Side-chain changes in a nanobody against an Actinomycetes transcriptional regulator

The target was a winged helix-turn-helix transcriptional regulator from Actinomycetes.

Target sequence: MGALDWQIQSAALSALHRALRVIWELQQEPAGFRELRRRADAMSSSVLTDRLRELTEAGIVATDADGVYHLTELGNALRPSLEPLRVWAERWSTELSARQGDDDS

Starting nanobody, numbered sequentially along the chain: QVQLVESGGGLVQPGGSLRLSCAASGSVSSFAQTGWYRQAPGEQRESVASMLKIGSTEYADSVKGRFTISRDNAKNTVALQMNSLKPEDTAVYYCHASAFVGRKLEWYWGQGTQVTVSS

Co-folded model of the target and the binder:
């Protein structure tokens, strides 16, 4: 169970985490790109664009003609699942950090 | 660069029906979103109906149950079936679509078709 395996799994969870972050922010309030980037401040413009494209093409997010993103009815149906999934992802991340911290320290 | 052309507008009595059609120069299944906006004289443009790439739909509350958006991938068209029309549905109806061009979501608009509901 090497560091590379954990890095690969962490990268996959990080990509999922970015998509979930966008959904989380839009459930608070619809937002245009600049406002959403400000709310999700750790995410670069290119990363945010990729997440929005994926979510739009998956039918979870949509825009109006003024460029404001909102959750679709399907996206809003995901709301009850978001908090348990986020909690699980944080537990997973904590487990990975504990293993890497043991090696570093 | 995407061209959209609406047809099917006209004059109809209250309670009547019309079917709007929008012919696209690109594949309608490849658009991120497509749909219809409308604008009455002196009013702001409002969304009427939209369809996402996966086929799910959204409607304005004022038209739910009366209007149906559909697409025909073989004919490369998007349609709006409008039933139980009311005078307040009188407006110019615009077909629209969006697509990702590189990193940017681009919006395209038709020229509009007039729908008039009057006795």
């Amino acid at each position: 169970m090497g560091a590379l395996d954990w890095q690969i799994q962490s990268a996959a969870l990080s990509a999922l985490h970015r998509a979930l972050r966008v959904i989380w922010e839009l459930q608070q309030e619809p937002a245009g790109f600049r406002e959403l980037r400000r709310r999700a401040d750790a995410m670069s413009s290119s990363v945010l664009t990729d997440r929005l494209r994926e979510l739009t093409e998956a039918g979870i997010v949509a825009t109006d003609a003024d460029g404001v993103y909102h959750l679709t009815e399907l996206g809003n149906a995901l709301r009850p699942s978001l908090e348990p999934l986020r909690v699980w992802a944080e537990r997973w991340s904590t487990e990975l950090s504990a293993r890497q911290g043991d090696d570093d320290s | 660069q995407v061209q959209l052309v609406e047809s099917g507008g006209g004059l109809v009595q209250p309670g009547g029906s019309l079917r709007l059609s929008c012919a696209a120069s690109g594949s309608v299944s490849s658009f991120a979103q497509t749909g219809w906006y409308r604008q009455a004289p002196g009013e702001q443009r409002e969304s009427v109906a939209s369809m996402l790439k996966i086929g799910s739909t959204e409607y304005a509350d004022s038209v739910k149950g009366r209007f149906t958006i559909s697409r025909d991938n073989a004919k490369n068209t998007v349609a709006l079936q409008m039933n139980s029309l009311k005078p307040e549905d009188t407006a110019v109806y615009y077909c629209h679509a969006s697509a990702f061009v590189g990193r940017k979501l681009e919006w395209y608009w038709g020229q509009g078709t007039q729908v008039t509901v009057s006795s």

All structures and binding outcomes here are computed predictions, with no affinity measurements behind them.

Variant 1. Predicted affinity for the target after Lys53Phe: greatly reduced. In the starting design, which served as the baseline, Lys53 in the binder's CDR2 loop lay against Glu57 of a target helix and formed a salt bridge with it. Phenylalanine has no charge to pair with that carboxylate, a likely reason for the loss, although the variant could not be placed reliably on the target.

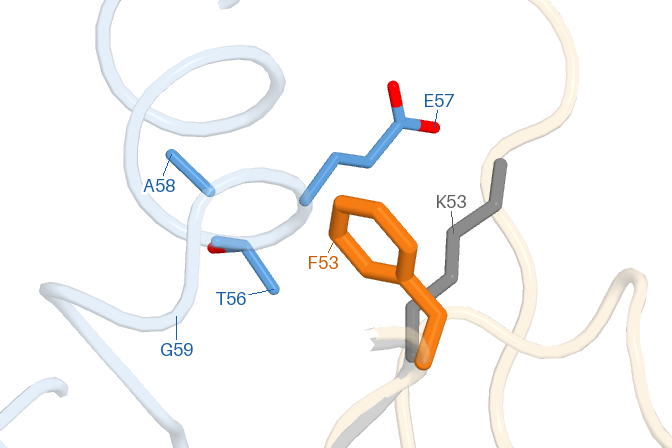
Lys53Phe overlaid on the baseline pose near target Glu57, with the old side chain gray, the new one orange and target residues blue. Throughout, dashed lines are the polar contacts of just the one model drawn; the description keeps to bonds found in a majority of the models.

Variant 2. Binding-wise, the Lys53Gly/Leu105Ile variant was predicted to be severely impaired. Glycine removed the side chain that had paired with target Glu57, while isoleucine reshaped a CDR3 residue that had rested on target Thr63. No dependable binding geometry emerged. Losing the lysine again was a plausible cause, but the two changes could not be separated.

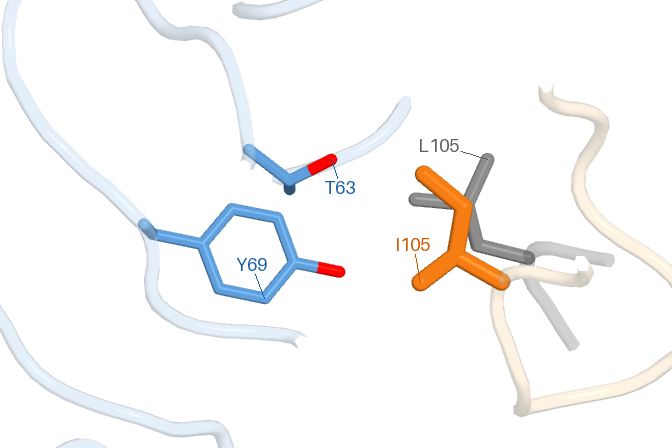
Leu105Ile beside target Thr63 and Tyr69.

Variant 3. With Arg103Glu, the story was that the modelled nanobody bound about as well as the baseline. Arg103 in CDR3 had touched target Thr49. Glutamate kept that contact, reached target Ser46 and made a backbone hydrogen bond to Thr49, while binder Gly102 gained one to target Arg53. These additions brought no net benefit, and the tolerated charge reversal suggested that the arginine's charge mattered little. The change was not kept.

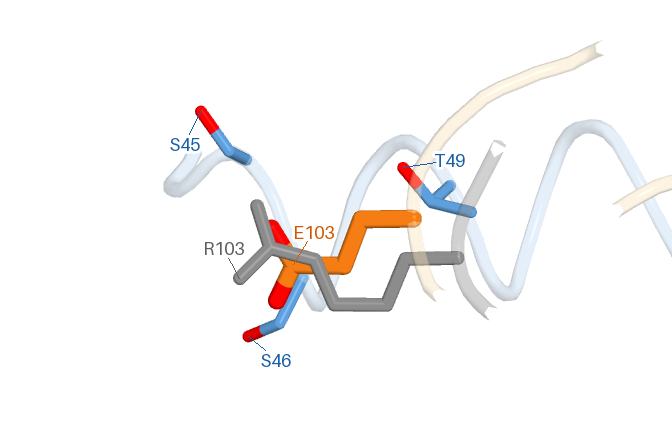
Arg103Glu near target Ser45, Ser46 and Thr49.

Variant 4. Ala99Gln left predicted binding essentially unchanged. Neither alanine nor the longer, polar glutamine at this CDR3 position made lasting contact with the target, so the new amide apparently had no partner there. Alanine was retained.

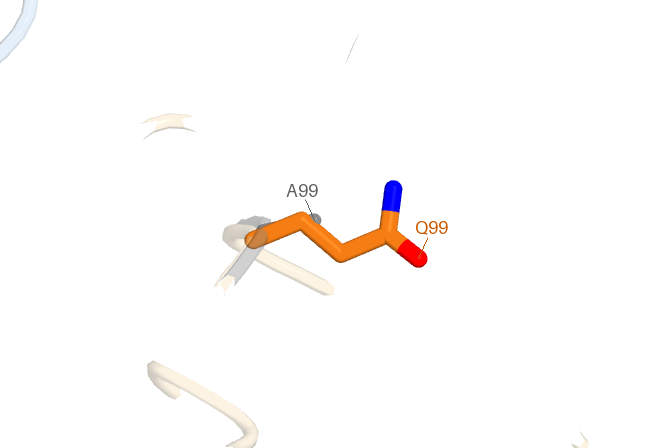
Ala99Gln, with no target residue close enough to be drawn.

Variant 5. Given Glu58Tyr, the binder was expected to bind far worse. Glu58 in CDR2 had formed a hydrogen bond with target His70. Tyrosine put a bulky, neutral ring in place of a flexible carboxylate and may have been unable to preserve that interaction, but the modelled complex was too uncertain to show this.

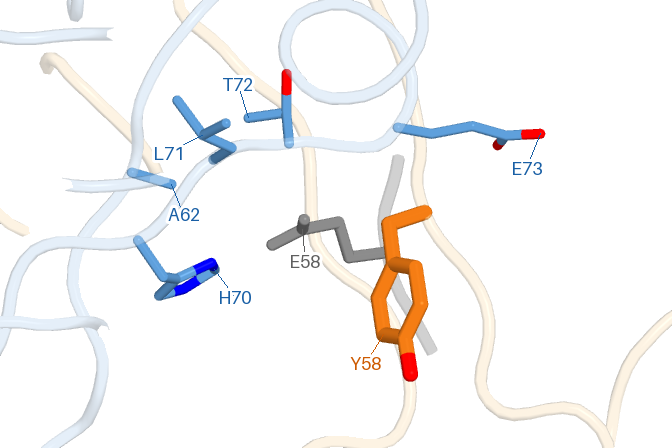
Glu58Tyr near target His70, Thr72 and Glu73.

Variant 6. The next model carried Leu52Ile/Glu58Arg, which appeared to impair binding. The binder's Leu52, in CDR2, had sat against target loop residues Gly59 and Thr72, and its Glu58 had bonded to target His70. The variant altered the shape of the first and reversed the charge of the second. With no trustworthy arrangement to inspect, neither change could be singled out.

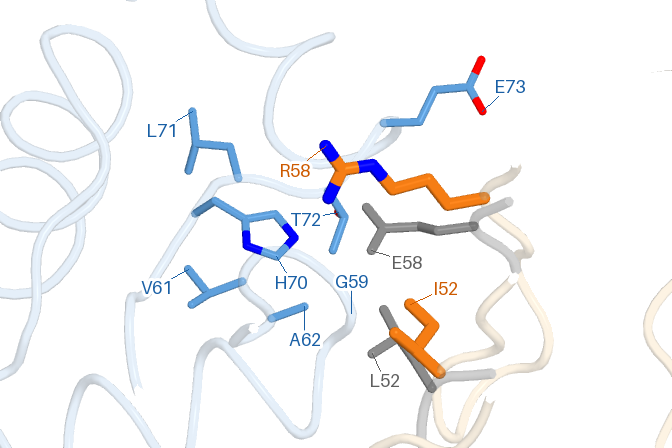
Leu52Ile/Glu58Arg near target Gly59, His70, Thr72 and Glu73.

Variant 7. Predicted affinity after Leu52Ile alone: reduced. This change was therefore harmful even without Arg58, and again its position on the target was uncertain. Isoleucine is as hydrophobic as leucine but branches closer to the backbone, which may have made it a poorer fit for the surface at target Gly59 and Thr72.

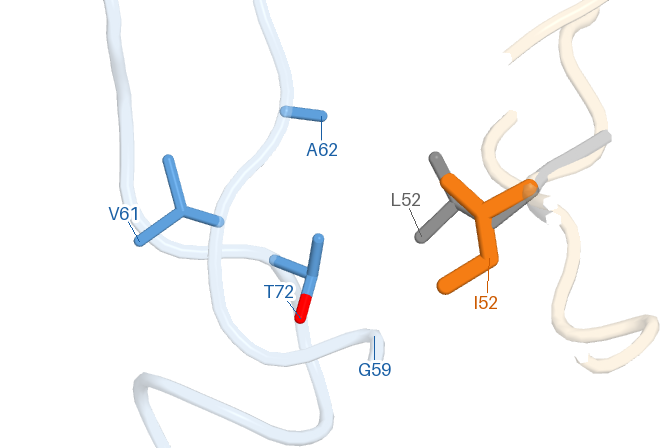
Leu52Ile beside target Gly59, Val61, Ala62 and Thr72.

Variant 8. In terms of predicted binding, the Trp107His variant was about level with the baseline. The large CDR3 tryptophan had covered target Thr63, Asp64 and Ala65, whereas the smaller histidine reached only Ala65. Binder Gln33 also lost a hydrogen bond to Thr63, and binder Leu52 gained contact with target Ala62. The full tryptophan ring thus seemed dispensable, but histidine offered no advantage and was not adopted.

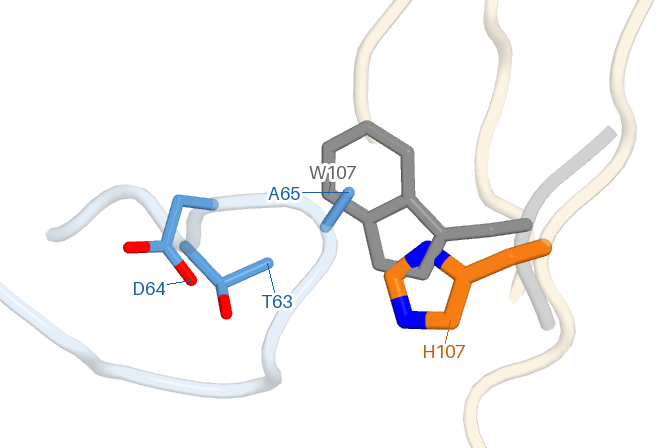
Trp107His beside target Thr63, Asp64 and Ala65.

Variant 9. For Leu52Phe, the upshot was much better predicted binding. Phenylalanine kept leucine's contacts with target Gly59 and Thr72 and extended to Ala62 on a target strand. Glycine and alanine leave room for a broad ring to lie close to the backbone, which may explain the fit.

The rest of CDR2 adjusted as well. Binder Lys53 and Ile54 gained backbone-to-backbone hydrogen bonds with target Glu57, although Ile54 lost contact with Gly59. Binder Glu58 exchanged its hydrogen bond to target His70 for one to the backbone of target Glu73. This variant became the baseline.

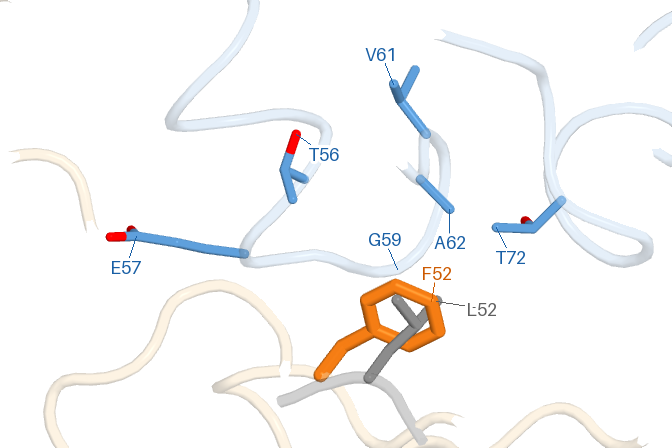
Leu52Phe among target Thr56, Gly59, Ala62 and Thr72.

Variant 10. Phe52Arg/Leu105Phe sharply weakened predicted binding, and no convincing complex was obtained. In the baseline, Phe52 covered target Gly59, Ala62 and Thr72, and Leu105 touched target Thr63 and Tyr69. A charged arginine probably suited that largely nonpolar patch poorly, but the bulkier residue at 105 could also have contributed. Both changes were discarded.

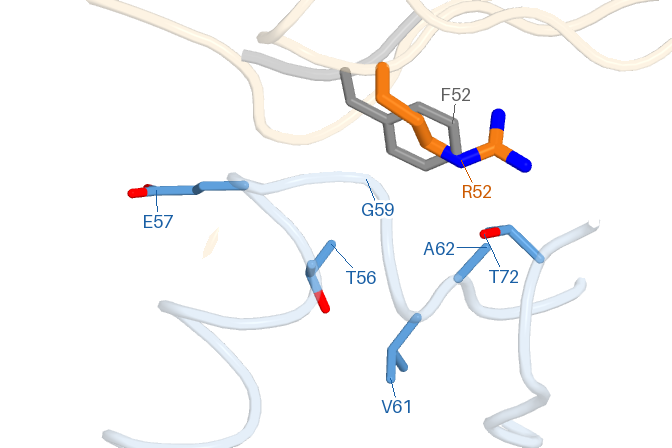
Phe52Arg near target Gly59, Ala62 and Thr72.

Variant 11. Given Ser56Arg/Arg103His, the binder was expected to bind much as before. Ser56 in CDR2 had only grazed target Ala58 and Gly59, while the longer arginine reached target Leu74. His103 touched target Ser46 and Thr49, just as Arg103 did in this baseline, and binder Glu58 gained contact with target Glu73. The extra contacts did not add up to an improvement, so the baseline stood.

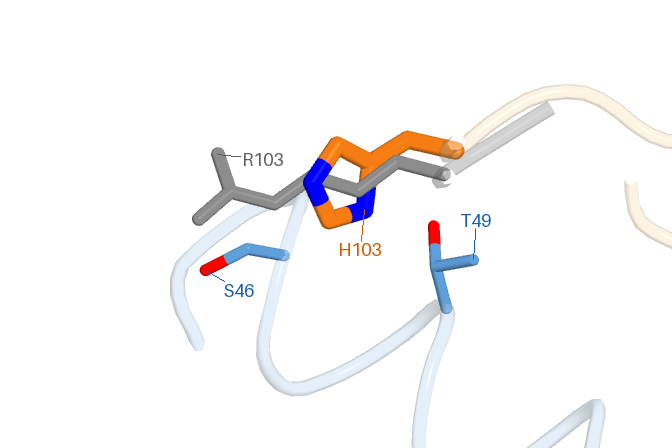
Arg103His beside target Ser46 and Thr49.

Variant 12. Modelling Ser56Leu/Glu58Arg suggested impaired binding. Leu56 only brushed target Ala58 and Leu74, and binder Ile54 gained contact with target Glu57. Arg58 still lay against target Thr72 but lost glutamate's hydrogen bond to the Glu73 backbone. Glu58 had been close to the like charge of target Glu73, so reversing it might have looked attractive, yet no salt bridge formed. The lost hydrogen bond may have mattered more, although Leu56 could have shared responsibility.

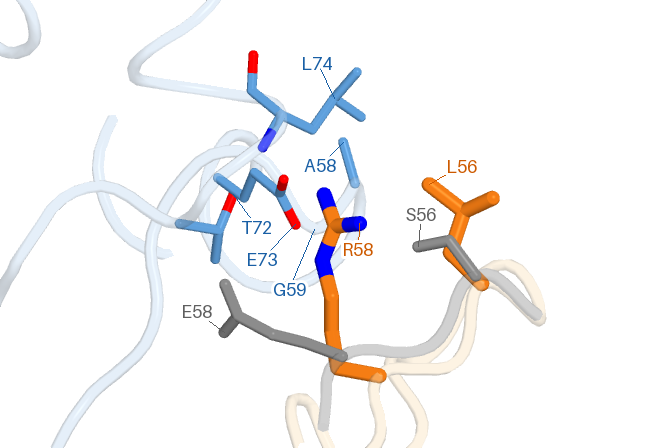
Ser56Leu/Glu58Arg near target Ala58, Thr72, Glu73 and Leu74.

Variant 13. Predicted affinity after Phe100Tyr: lowered. In the baseline, this CDR3 phenylalanine lay along a target helix, touching its Thr49, Leu52 and Arg53. Tyrosine kept only the Arg53 contact. Its hydroxyl found no hydrogen bond with the target and may have pushed the ring away from the nonpolar surface.

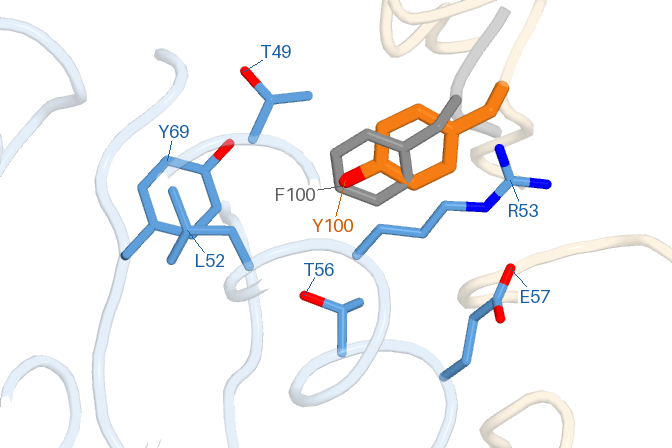
Phe100Tyr near target Thr49, Leu52 and Arg53.

Variant 14. As for binding, the Ile54Leu/Arg103Gly variant was predicted to be improved. Leu54 preserved isoleucine's backbone hydrogen bond to target Glu57 and its contact with target Ala58, and also nestled against Glu57. Gly103 gave up arginine's contact with target Ser46 and only skimmed Thr49, while Ala32 in the binder's CDR1 came to rest on target Thr56. Leucine's shape may have suited the end of the helix, or glycine may have let CDR3 settle differently. Neither was tested alone, and both entered the new baseline.

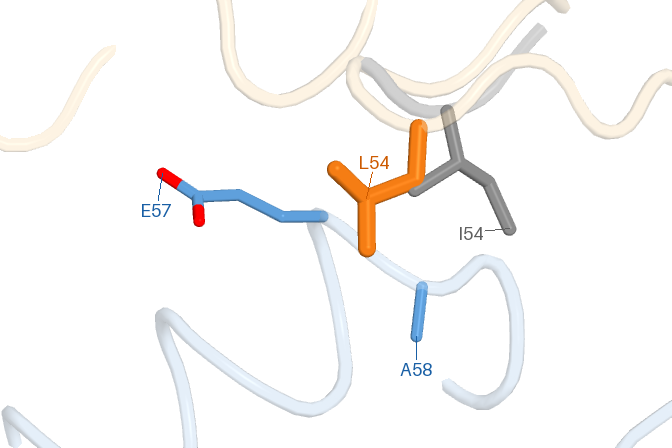
Ile54Leu beside target Glu57 and Ala58.

Variant 15. With Ala32Gly, the bottom line was weaker predicted binding. Alanine's methyl group had sat against target Thr56, whereas glycine made only glancing contact with Thr56 and Glu57. Losing this small nonpolar contact, perhaps together with added loop flexibility, was the likely cost. Binder Glu58 was no longer close to the like charge of target Glu73, but any relief did not compensate, and alanine stayed.

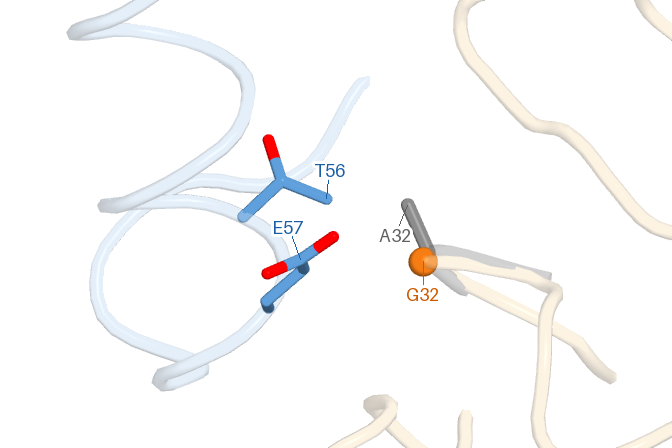
Ala32Gly near target Thr56 and Glu57.

Variant 16. Leu54Tyr/Glu58Pro greatly weakened predicted binding. Tyr54 kept the backbone bond and contact with target Glu57 and added another hydrogen bond to it, but lost contact with target Ala58. Pro58 had no persistent target contact, giving up both Thr72 and the bond to the Glu73 backbone. A salt bridge between the binder's framework Lys64 and target Glu73 also disappeared. Proline may have distorted this stretch of the binder, though its effect could not be separated from tyrosine's.

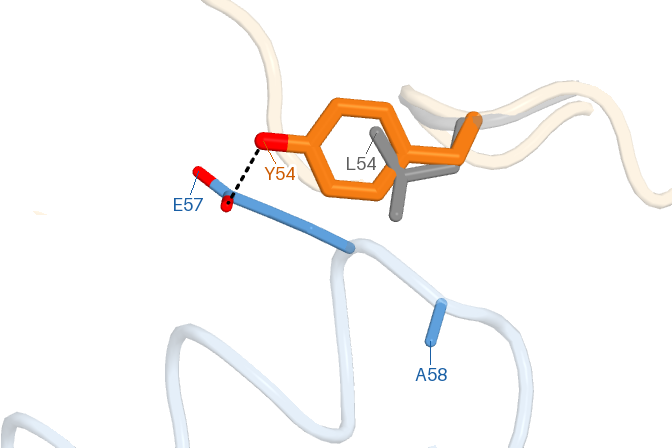
Leu54Tyr beside target Glu57 and Ala58.

The best design overall was variant 14, carrying Leu52Phe/Ile54Leu/Arg103Gly. It was predicted to bind far better than the starting nanobody, with moderate confidence in the modelled interface.

Final sequence: QVQLVESGGGLVQPGGSLRLSCAASGSVSSFAQTGWYRQAPGEQRESVASMFKLGSTEYADSVKGRFTISRDNAKNTVALQMNSLKPEDTAVYYCHASAFVGGKLEWYWGQGTQVTVSS

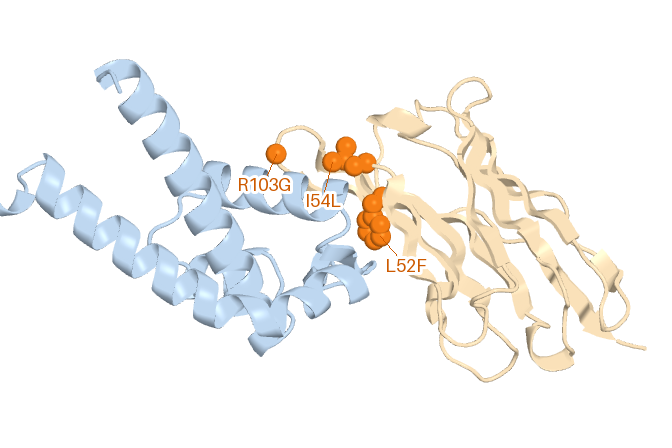
The final complex, with the target pale blue, the binder pale orange and side chains that differ from the start as orange spheres.

For this target, the predictions favored an interface centered on CDR2. The clearest preference was for an aromatic ring at binder position 52, where phenylalanine covered target Thr56, Gly59, Ala62 and Thr72. Beside it they favored a positive Lys53 paired with target Glu57, backbone hydrogen bonds from positions 53 and 54 to that same residue, and Leu54 in combination with Gly103. Binder Glu58 was worth keeping despite the nearby negative charge: it bonded to the backbone of target Glu73, and every variant replacing it fared worse.

Around this core, the models favored a small nonpolar Ala32 on target Thr56 and an unsubstituted Phe100 ring against target Leu52 and Arg53. Binder Gln33, Leu105, Trp107 and Trp109 covered the target from Ala62 to Ala65, and binder Lys64 paired with target Glu73, though the individual importance of these residues was not established. Positions 99, 103 and 107 tolerated the substitutions tried. The predictions argued against isoleucine and probably arginine at 52, removing the charge at 53, replacing the glutamate at 58, glycine at 32 and a ring hydroxyl at 100.